Nanobody substitutions against a Daphnia Apple domain

The target is an Apple domain-containing protein from the water flea Daphnia, and the sequence used here may be just one domain of it. The site combines a helical face with neighboring strands and loops. The binder is a 120-residue nanobody, numbered sequentially along its chain rather than by an antibody scheme. All structures and binding effects described here are computed predictions, not experimental findings.

Target sequence: MKSGSVSEFDAVSKTNDGAVCGFLKTTVSPPASAWKDEGTLKWALNCDFLGRDLMAVATAAEKCGGICLSNPECSHFTWTNYQGGTCWLKKNGASDCDAVVKSDSGAVCGFLKF

Starting nanobody: QVQLVETGGGLVQAGGSLRLSCAASGNIFSIGVMGWFRQAPGKQRELVAAITSGGRTKYADSVKGRFTISRDNTKGSVYLQMNSLKPEDTAVYYCAASTLESLFRQETYWGRGTQVTVSS

A model of the two together, with the target as the first chain:
């Protein structure tokens, strides 16, 4: 949608060098500024939660959070453009430090604050 | 809209129990999270407990083990069982509901509150 102007990405645009999530961590997580906090969950662009798959749901990215909230086992999710849009629901908990940056992927990752 | 109505508040002795109920009306199937907040005079409103439509729960540390939240999605109702009440639990308790029709926008609705007073 937007031009090279940064009006669409709030705090997400400050840095892309990853958050400091632990001294021995070898993967790059989205920085704190990349996360959108909705109160009930957080989400970020261009990131992935690896593994811990529960199920996949064909849907638009914006619906992924609500679908996760409605599933008792879902703790986090990744949305990708696979097959026109797929919400990958995930289990067993996650935090922002478990997310991995996937630059220019168009993916969305998020986790519940529950 | 969503409208929320709390019931069940009142005066209770320390060590006693109360059960709060909150009934939602309107677009109840869009509600992803329901919960209870409380506000004592001169203090900020604080989260007490919350529950997702999938049944996952969260509690303030000060109420863990004493309070239990539950939800009936078909009625759009949320309940708070409060046991082993202490004078510091005295507050106005507010029901809240958050709708998440889009990941990019969340709306939160609030009830008018119900007074809980715990006497020593």

At the outset, the nanobody's CDR2 lies against target Leu69, Pro72 and the terminal Phe114. Its CDR3 reaches across target Glu62 and Gly65 to Leu41, Trp43 and Phe77. Each variant is made from, and compared with, the best design so far, which we will call the working design.

The first variant changes arginine 56 to phenylalanine and glutamine 106 to arginine. In CDR2, Arg56 packs against target Pro72, Ser75 and Phe114 and hydrogen bonds to the backbone of Pro72 and Phe114. In CDR3, Gln106 hydrogen bonds to target Glu38 and Thr40. Predicted binding is greatly reduced, and the nanobody has no reliable placement. Disturbing polar contacts in both loops at once may be responsible.

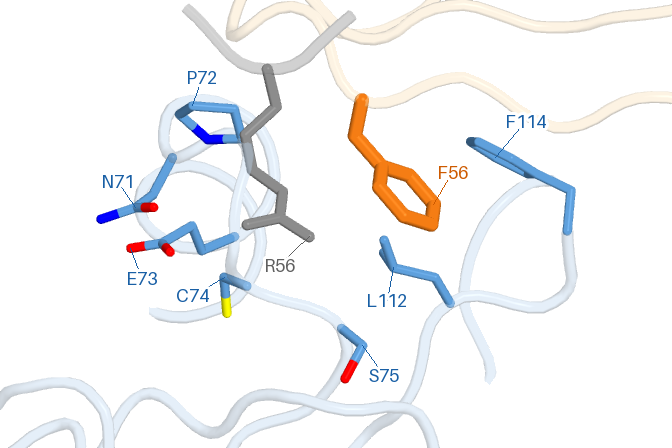
Arginine 56 to phenylalanine near target Pro72, Ser75 and Phe114, with the old side chain gray, the new one orange and target residues blue. Each close-up shows one of several predicted models, with close polar atoms joined by dashes; some don't hold up in repeat predictions, and the text doesn't count them.

Next come threonine 52 to alanine and leucine 100 to arginine. Thr52 hydrogen bonds to the backbone of target Leu69 and rests against Leu69 and Phe114, while Leu100 covers target Gly65 and Leu69. The pair is predicted to destabilize the complex severely, leaving its geometry uncertain. Alanine has no hydroxyl to offer, and arginine brings charge to a nonpolar patch, so either could be at fault.

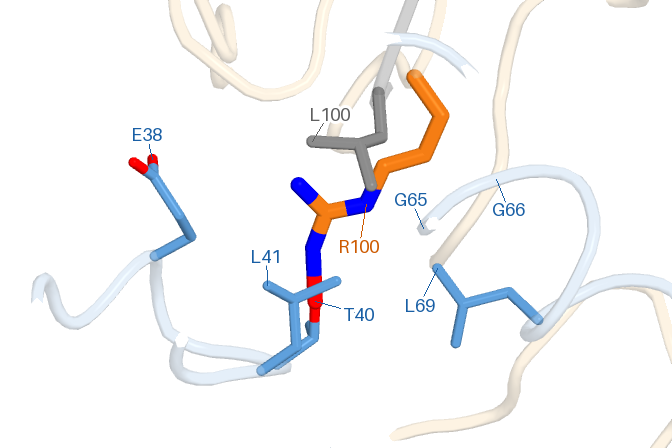
Leucine 100 to arginine beside target Leu41, Gly65 and Leu69.

Within CDR3, we then have glutamate 101 to tryptophan and phenylalanine 104 to isoleucine. Glu101 hydrogen bonds through its backbone to target Lys63, and Phe104 lies against target Trp43 and Glu62. Predicted binding falls sharply, with no dependable model of the complex. Losing the aromatic contact with Trp43 is one plausible cause, and losing an acid near Lys63 is another.

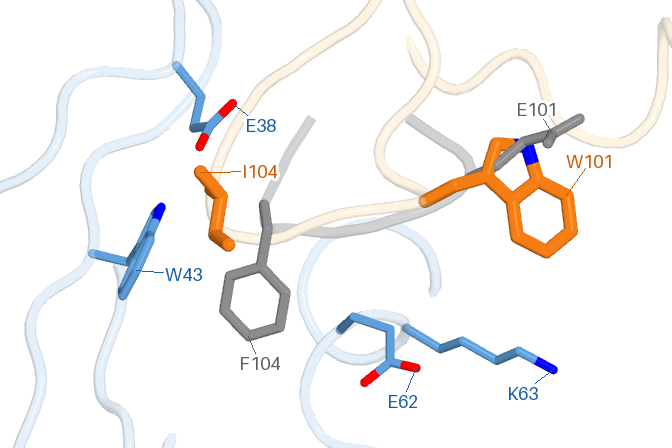
Phenylalanine 104 to isoleucine and glutamate 101 to tryptophan, with target Trp43, Glu62 and Lys63.

Glycine 32 to tyrosine, in CDR1, is paired with serine 98 to phenylalanine, in CDR3. The old residues only graze target Leu69 and Thr40, respectively. Predicted binding is much reduced, and no clear arrangement emerges. These small residues may occupy spaces too tight for rings.

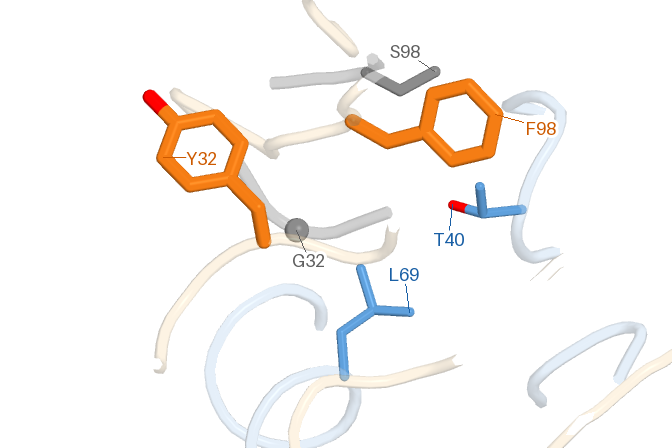
Glycine 32 to tyrosine and serine 98 to phenylalanine near target Leu69 and Thr40.

Arginine 56 to phenylalanine returns, now with threonine 57 to tyrosine. Arg56 has its contacts around target Pro72 and Phe114, whereas Thr57 just brushes Phe114. This variant is predicted to destabilize the complex strongly and cannot be placed with confidence. It shares a substitution with the first variant, but neither tests that substitution alone.

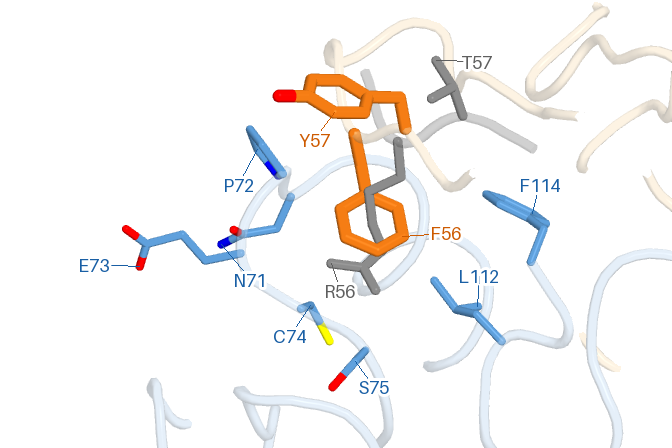
Arginine 56 to phenylalanine and threonine 57 to tyrosine, with target Pro72, Ser75, Leu112 and Phe114.

The next variant changes valine 33 to alanine and leucine 100 to isoleucine. Val33, in CDR1, sits against target Thr40 and Phe114, and Leu100 against target Gly65 and Leu69. Predicted binding is greatly improved, and this becomes the working design. Ala33 keeps the contact with Phe114 but loses Thr40, while Ile100 keeps both of leucine's partners. Those contacts alone do not explain so large a gain. A smaller residue at 33 and a differently branched one at 100 may let the surfaces settle together, though we cannot divide the credit.

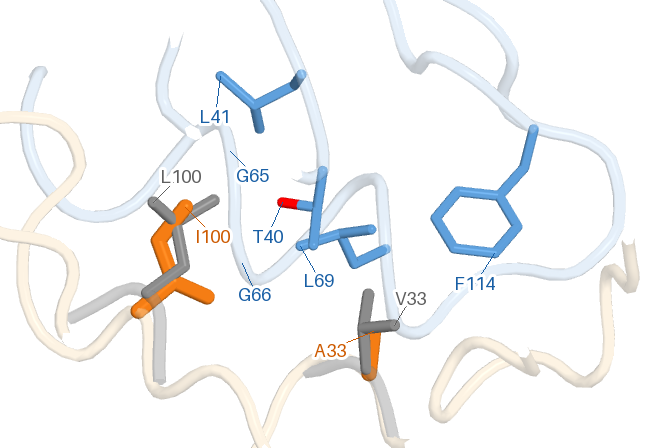
Leucine 100 to isoleucine and valine 33 to alanine near target Thr40, Gly65, Leu69 and Phe114, with the old binder laid onto the new pose.

On this background come methionine 34 to phenylalanine and glycine 54 to asparagine. Met34 makes only glancing contact with target Phe9, and Gly54 forms a backbone-to-backbone hydrogen bond with target Leu69. Predicted binding drops steeply, and the binding mode is unresolved. A side chain at 54 could hinder that close approach. Position 34 also usually points into the nanobody core, where a ring might disturb the fold.

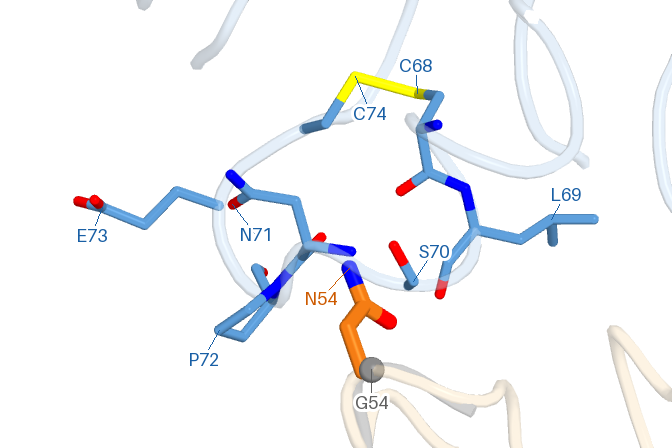
Glycine 54 to asparagine beside target Leu69, Ser70 and Pro72, with the variant laid onto the earlier design's pose.

Now arginine 56 to phenylalanine is combined with serine 98 to threonine. Arg56 still engages target Pro72, Ser75 and Phe114, while Ser98 in the working design lies against target Phe9. The pair is predicted to stabilize the complex, and both substitutions are carried forward. Phe56 gives up arginine's hydrogen bonds and packs against target Leu112 and Phe114. Thr98 meets target Gly39 and Thr40 and hydrogen bonds to the latter.

The neighbors adjust too. Binder Ala33 moves its contact from target Phe114 to Thr40, and binder Thr52 gains Leu112. Binder Gln106 gains Gly39 but loses its bond to Glu38, and binder Trp110 leaves target Glu8. The gain may come from nonpolar packing at 56, the new hydrogen bond at 98, or both. Since Phe56 also appears in two much poorer variants, its effect evidently depends on the accompanying substitution or on the background at 33 and 100.

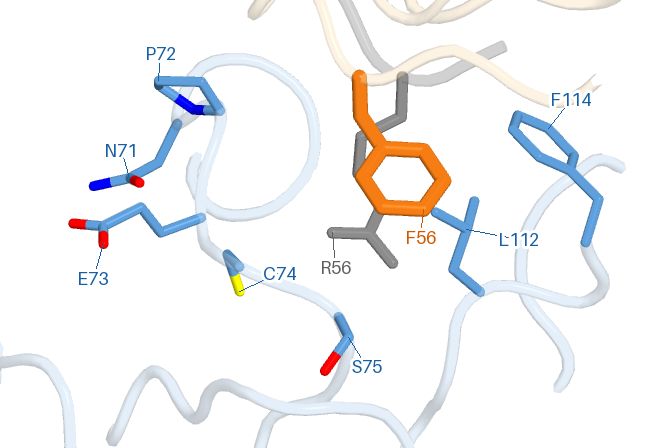
Arginine 56 to phenylalanine among target Pro72, Leu112 and Phe114.

From there, the changes are threonine 98 to lysine and glutamine 106 to serine. Thr98 hydrogen bonds to target Thr40, and Gln106 now lies along target Gly39 and Leu41, bonding to the backbone of Thr40 and Leu41. Predicted binding is far weaker, with no trustworthy placement. Lysine may be too long, and serine too short, to preserve these bonds.

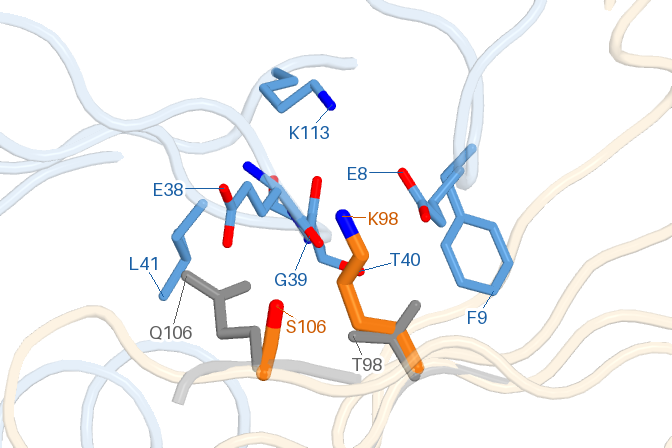
Threonine 98 to lysine and glutamine 106 to serine near target Gly39, Thr40 and Leu41, with the variant laid onto the earlier design's pose.

Serine 53 to tyrosine comes with threonine 108 to arginine. Ser53 hydrogen bonds to the backbone of target Leu69, and Thr108 skims target Glu38 and Gly39. The variant is predicted to destabilize the complex markedly, and its orientation is uncertain. Tyrosine probably cannot put its hydroxyl where serine does, and any attraction between the arginine and Glu38 is not enough to rescue the pair.

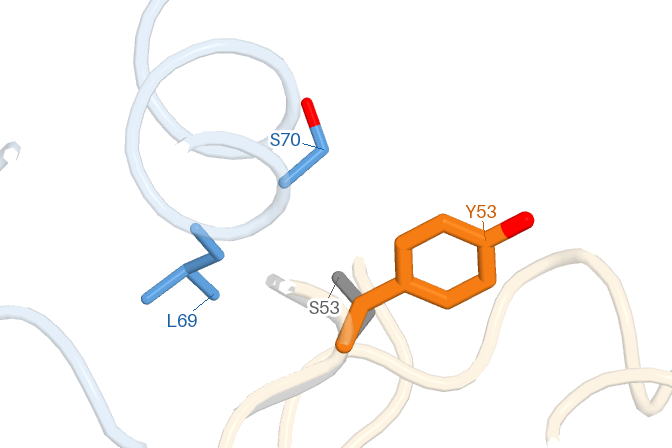
Serine 53 to tyrosine beside target Leu69 and Ser70, with the variant laid onto the earlier design's pose.

Another variant changes glycine 35 to arginine and phenylalanine 56 to tryptophan. Gly35 has no consistent contact with the target, while Phe56 rests on target Leu112 and Phe114. Predicted binding is reduced, so the working design stays. Arg35 and Trp56 both contact Phe114, binder Lys58 gains a hydrogen bond to its backbone, and binder Phe104 reaches target Val108. However, both position 56 and binder Thr52 lose Leu112. Added bulk around Phe114 may push CDR2 off that leucine.

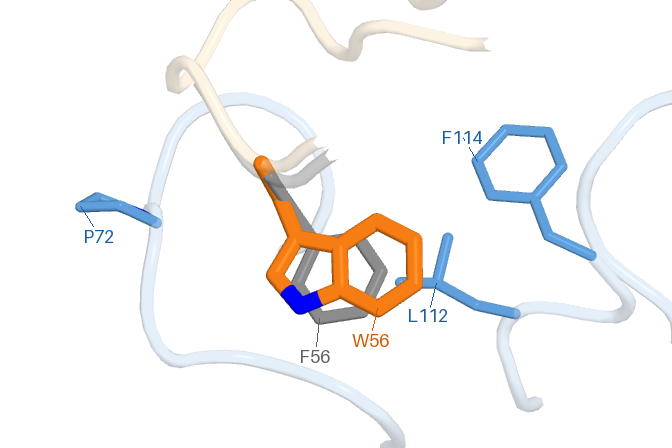
Phenylalanine 56 to tryptophan, with target Pro72, Leu112 and Phe114.

Threonine 52 to arginine is then tested with serine 102 to arginine. Thr52 bonds to the backbone of target Leu69 and nestles among Leu69, Leu112 and Phe114, whereas Ser102 hardly meets target Glu62. Predicted binding is greatly reduced, and the model settles on no firm arrangement. A long, charged side chain at 52 seems poorly suited to those nonpolar neighbors.

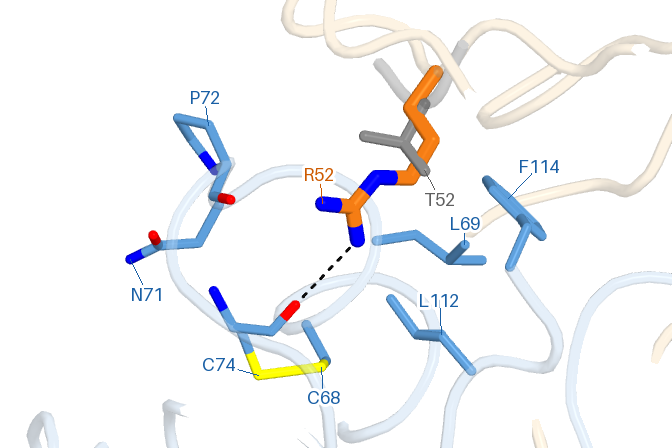
Threonine 52 to arginine near target Leu69, Leu112 and Phe114.

The next pairing is glycine 32 to leucine and phenylalanine 56 to methionine. Gly32 lightly touches target Leu69, and Phe56 contacts target Leu112 and Phe114. A large loss of binding is predicted, without a reliable structure. Methionine may pack less well than a flat ring, or position 32 may lack room for a side chain, which would also fit the earlier tyrosine.

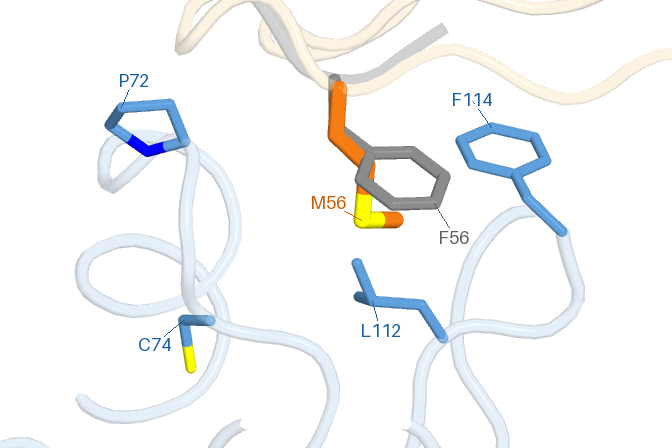
Phenylalanine 56 to methionine beside target Leu112 and Phe114.

Alanine 33 to threonine accompanies phenylalanine 104 to valine. Ala33 contacts target Thr40, and Phe104 spans target Trp43, Ala61 and Glu62. These substitutions are predicted to destabilize the complex greatly, leaving the placement in doubt. Threonine restores roughly the bulk of the original valine at 33, while valine at 104, like isoleucine before it, removes the ring. Either may matter.

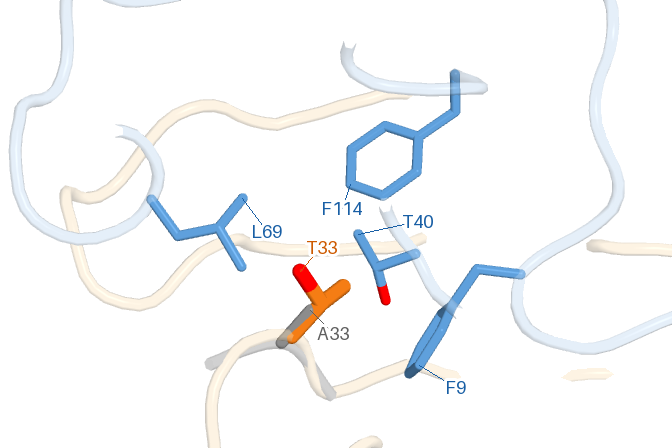
Alanine 33 to threonine near target Thr40, Leu69 and Phe114, with the variant laid onto the earlier design's pose.

We then have alanine 33 to isoleucine and threonine 52 to isoleucine. Ala33 sits by target Thr40, and Thr52 hydrogen bonds to target Leu69 amid nonpolar contacts. Predicted binding is much poorer, and no convincing complex forms in the model. Isoleucine keeps threonine's branching at 52 but lacks its hydroxyl, and it may overfill position 33.

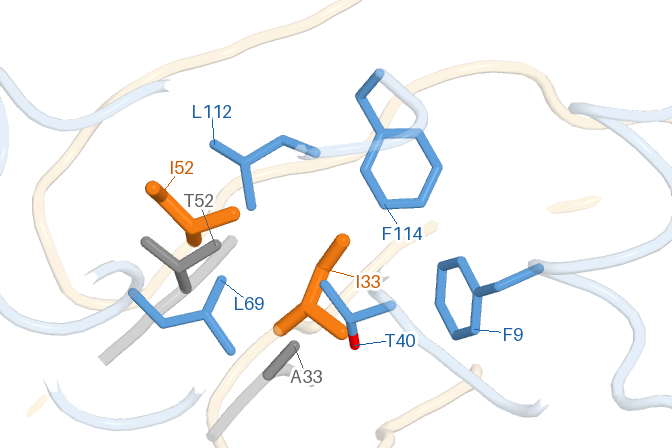
Threonine 52 to isoleucine and alanine 33 to isoleucine, with target Thr40, Leu69, Leu112 and Phe114.

Threonine 52 to phenylalanine is combined with isoleucine 100 to threonine. Both old residues touch target Leu69, and Ile100 also covers target Leu41 and Gly65. Predicted binding is sharply reduced, with the pose undetermined. The likely costs are a lost hydrogen bond at 52 and a smaller, more polar side chain over the hydrophobic patch at 100.

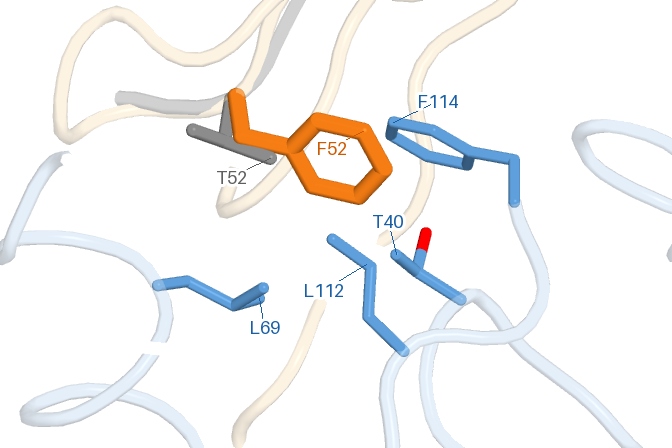
Threonine 52 to phenylalanine near target Leu69, Leu112 and Phe114, with the variant laid onto the earlier design's pose.

Lysine 58 to tyrosine comes with serine 102 to tyrosine. Lys58 lies against target Phe114, and Ser102 is at the margin of target Glu62. The variant is predicted to destabilize the complex severely, and its contacts cannot be trusted. Lysine may suit Phe114 by providing both aliphatic packing and a positive charge near the chain's end, though the change at 102 could equally be responsible.

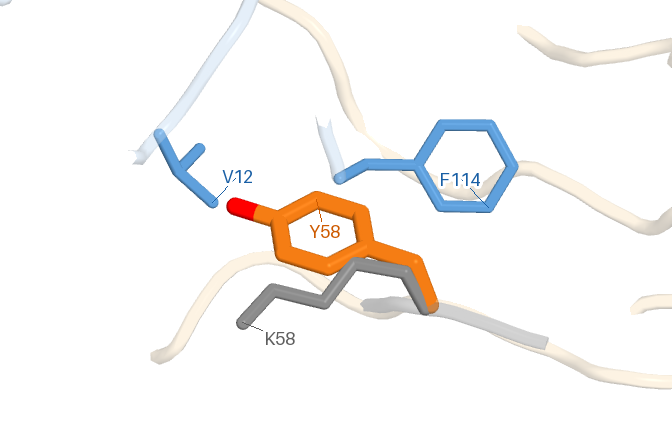
Lysine 58 to tyrosine beside target Val12 and Phe114, with the variant laid onto the earlier design's pose.

Serine 102 to glutamate is paired with threonine 108 to isoleucine. The old residues only brush the target, Ser102 at Glu62 and Thr108 at Glu38 and Gly39. Predicted binding is again greatly reduced, with no secure placement. Such light contacts explain little. Because variants with arginine, tyrosine and glutamate at 102 all fare poorly, size or loop shape may matter more there than charge.

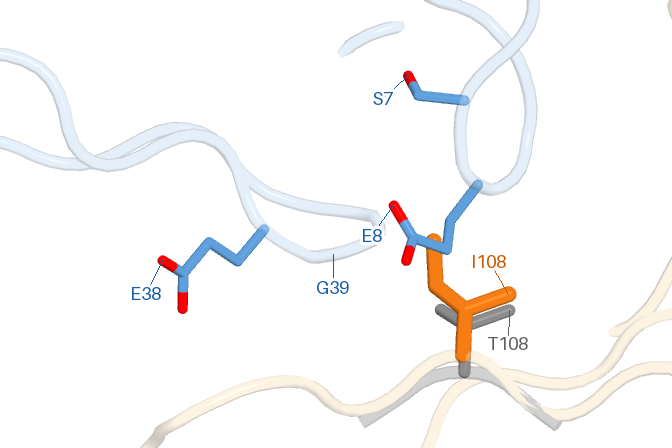
Threonine 108 to isoleucine near target Glu8, Glu38 and Gly39, with the variant laid onto the earlier design's pose.

The best design overall carries valine 33 to alanine, arginine 56 to phenylalanine, serine 98 to threonine and leucine 100 to isoleucine. Its predicted binding is greatly improved over the start, and its interface is modelled with confidence.

Final nanobody: QVQLVETGGGLVQAGGSLRLSCAASGNIFSIGAMGWFRQAPGKQRELVAAITSGGFTKYADSVKGRFTISRDNTKGSVYLQMNSLKPEDTAVYYCAATTIESLFRQETYWGRGTQVTVSS

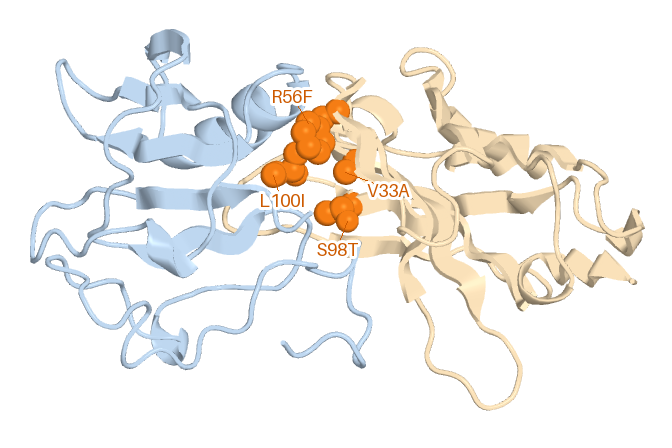
The whole final complex, with the target pale blue, the binder pale orange and the side chains that differ from the start as orange spheres.

For this target, the predictions favor close nonpolar packing supported by hydrogen bonds to exposed backbone, although the paired substitutions make each single-position preference an inference. Around target Leu69, they favor small hydroxyl-bearing residues at binder positions 52 and 53, glycine at 54 and isoleucine at 100. Target Leu112 and Phe114 are best served, in the final background, by phenylalanine at 56, with binder Ala50 and Lys58 also against Phe114. The stretch from target Gly39 to Leu41 suits binder Ala33 together with the polar Thr98 and Gln106. At target Trp43 and Glu62, the favored arrangement keeps an aromatic ring at binder position 104 beside Leu103, which is never varied but contributes both packing and backbone hydrogen bonds.

The predictions argue against replacing the hydroxyl at binder position 52, putting charged or polar groups at 100, and enlarging the small residues at 32, 33, 35 and 102. Even where contact looks sparse, they favor a modest adjustment of shape over a large new side chain.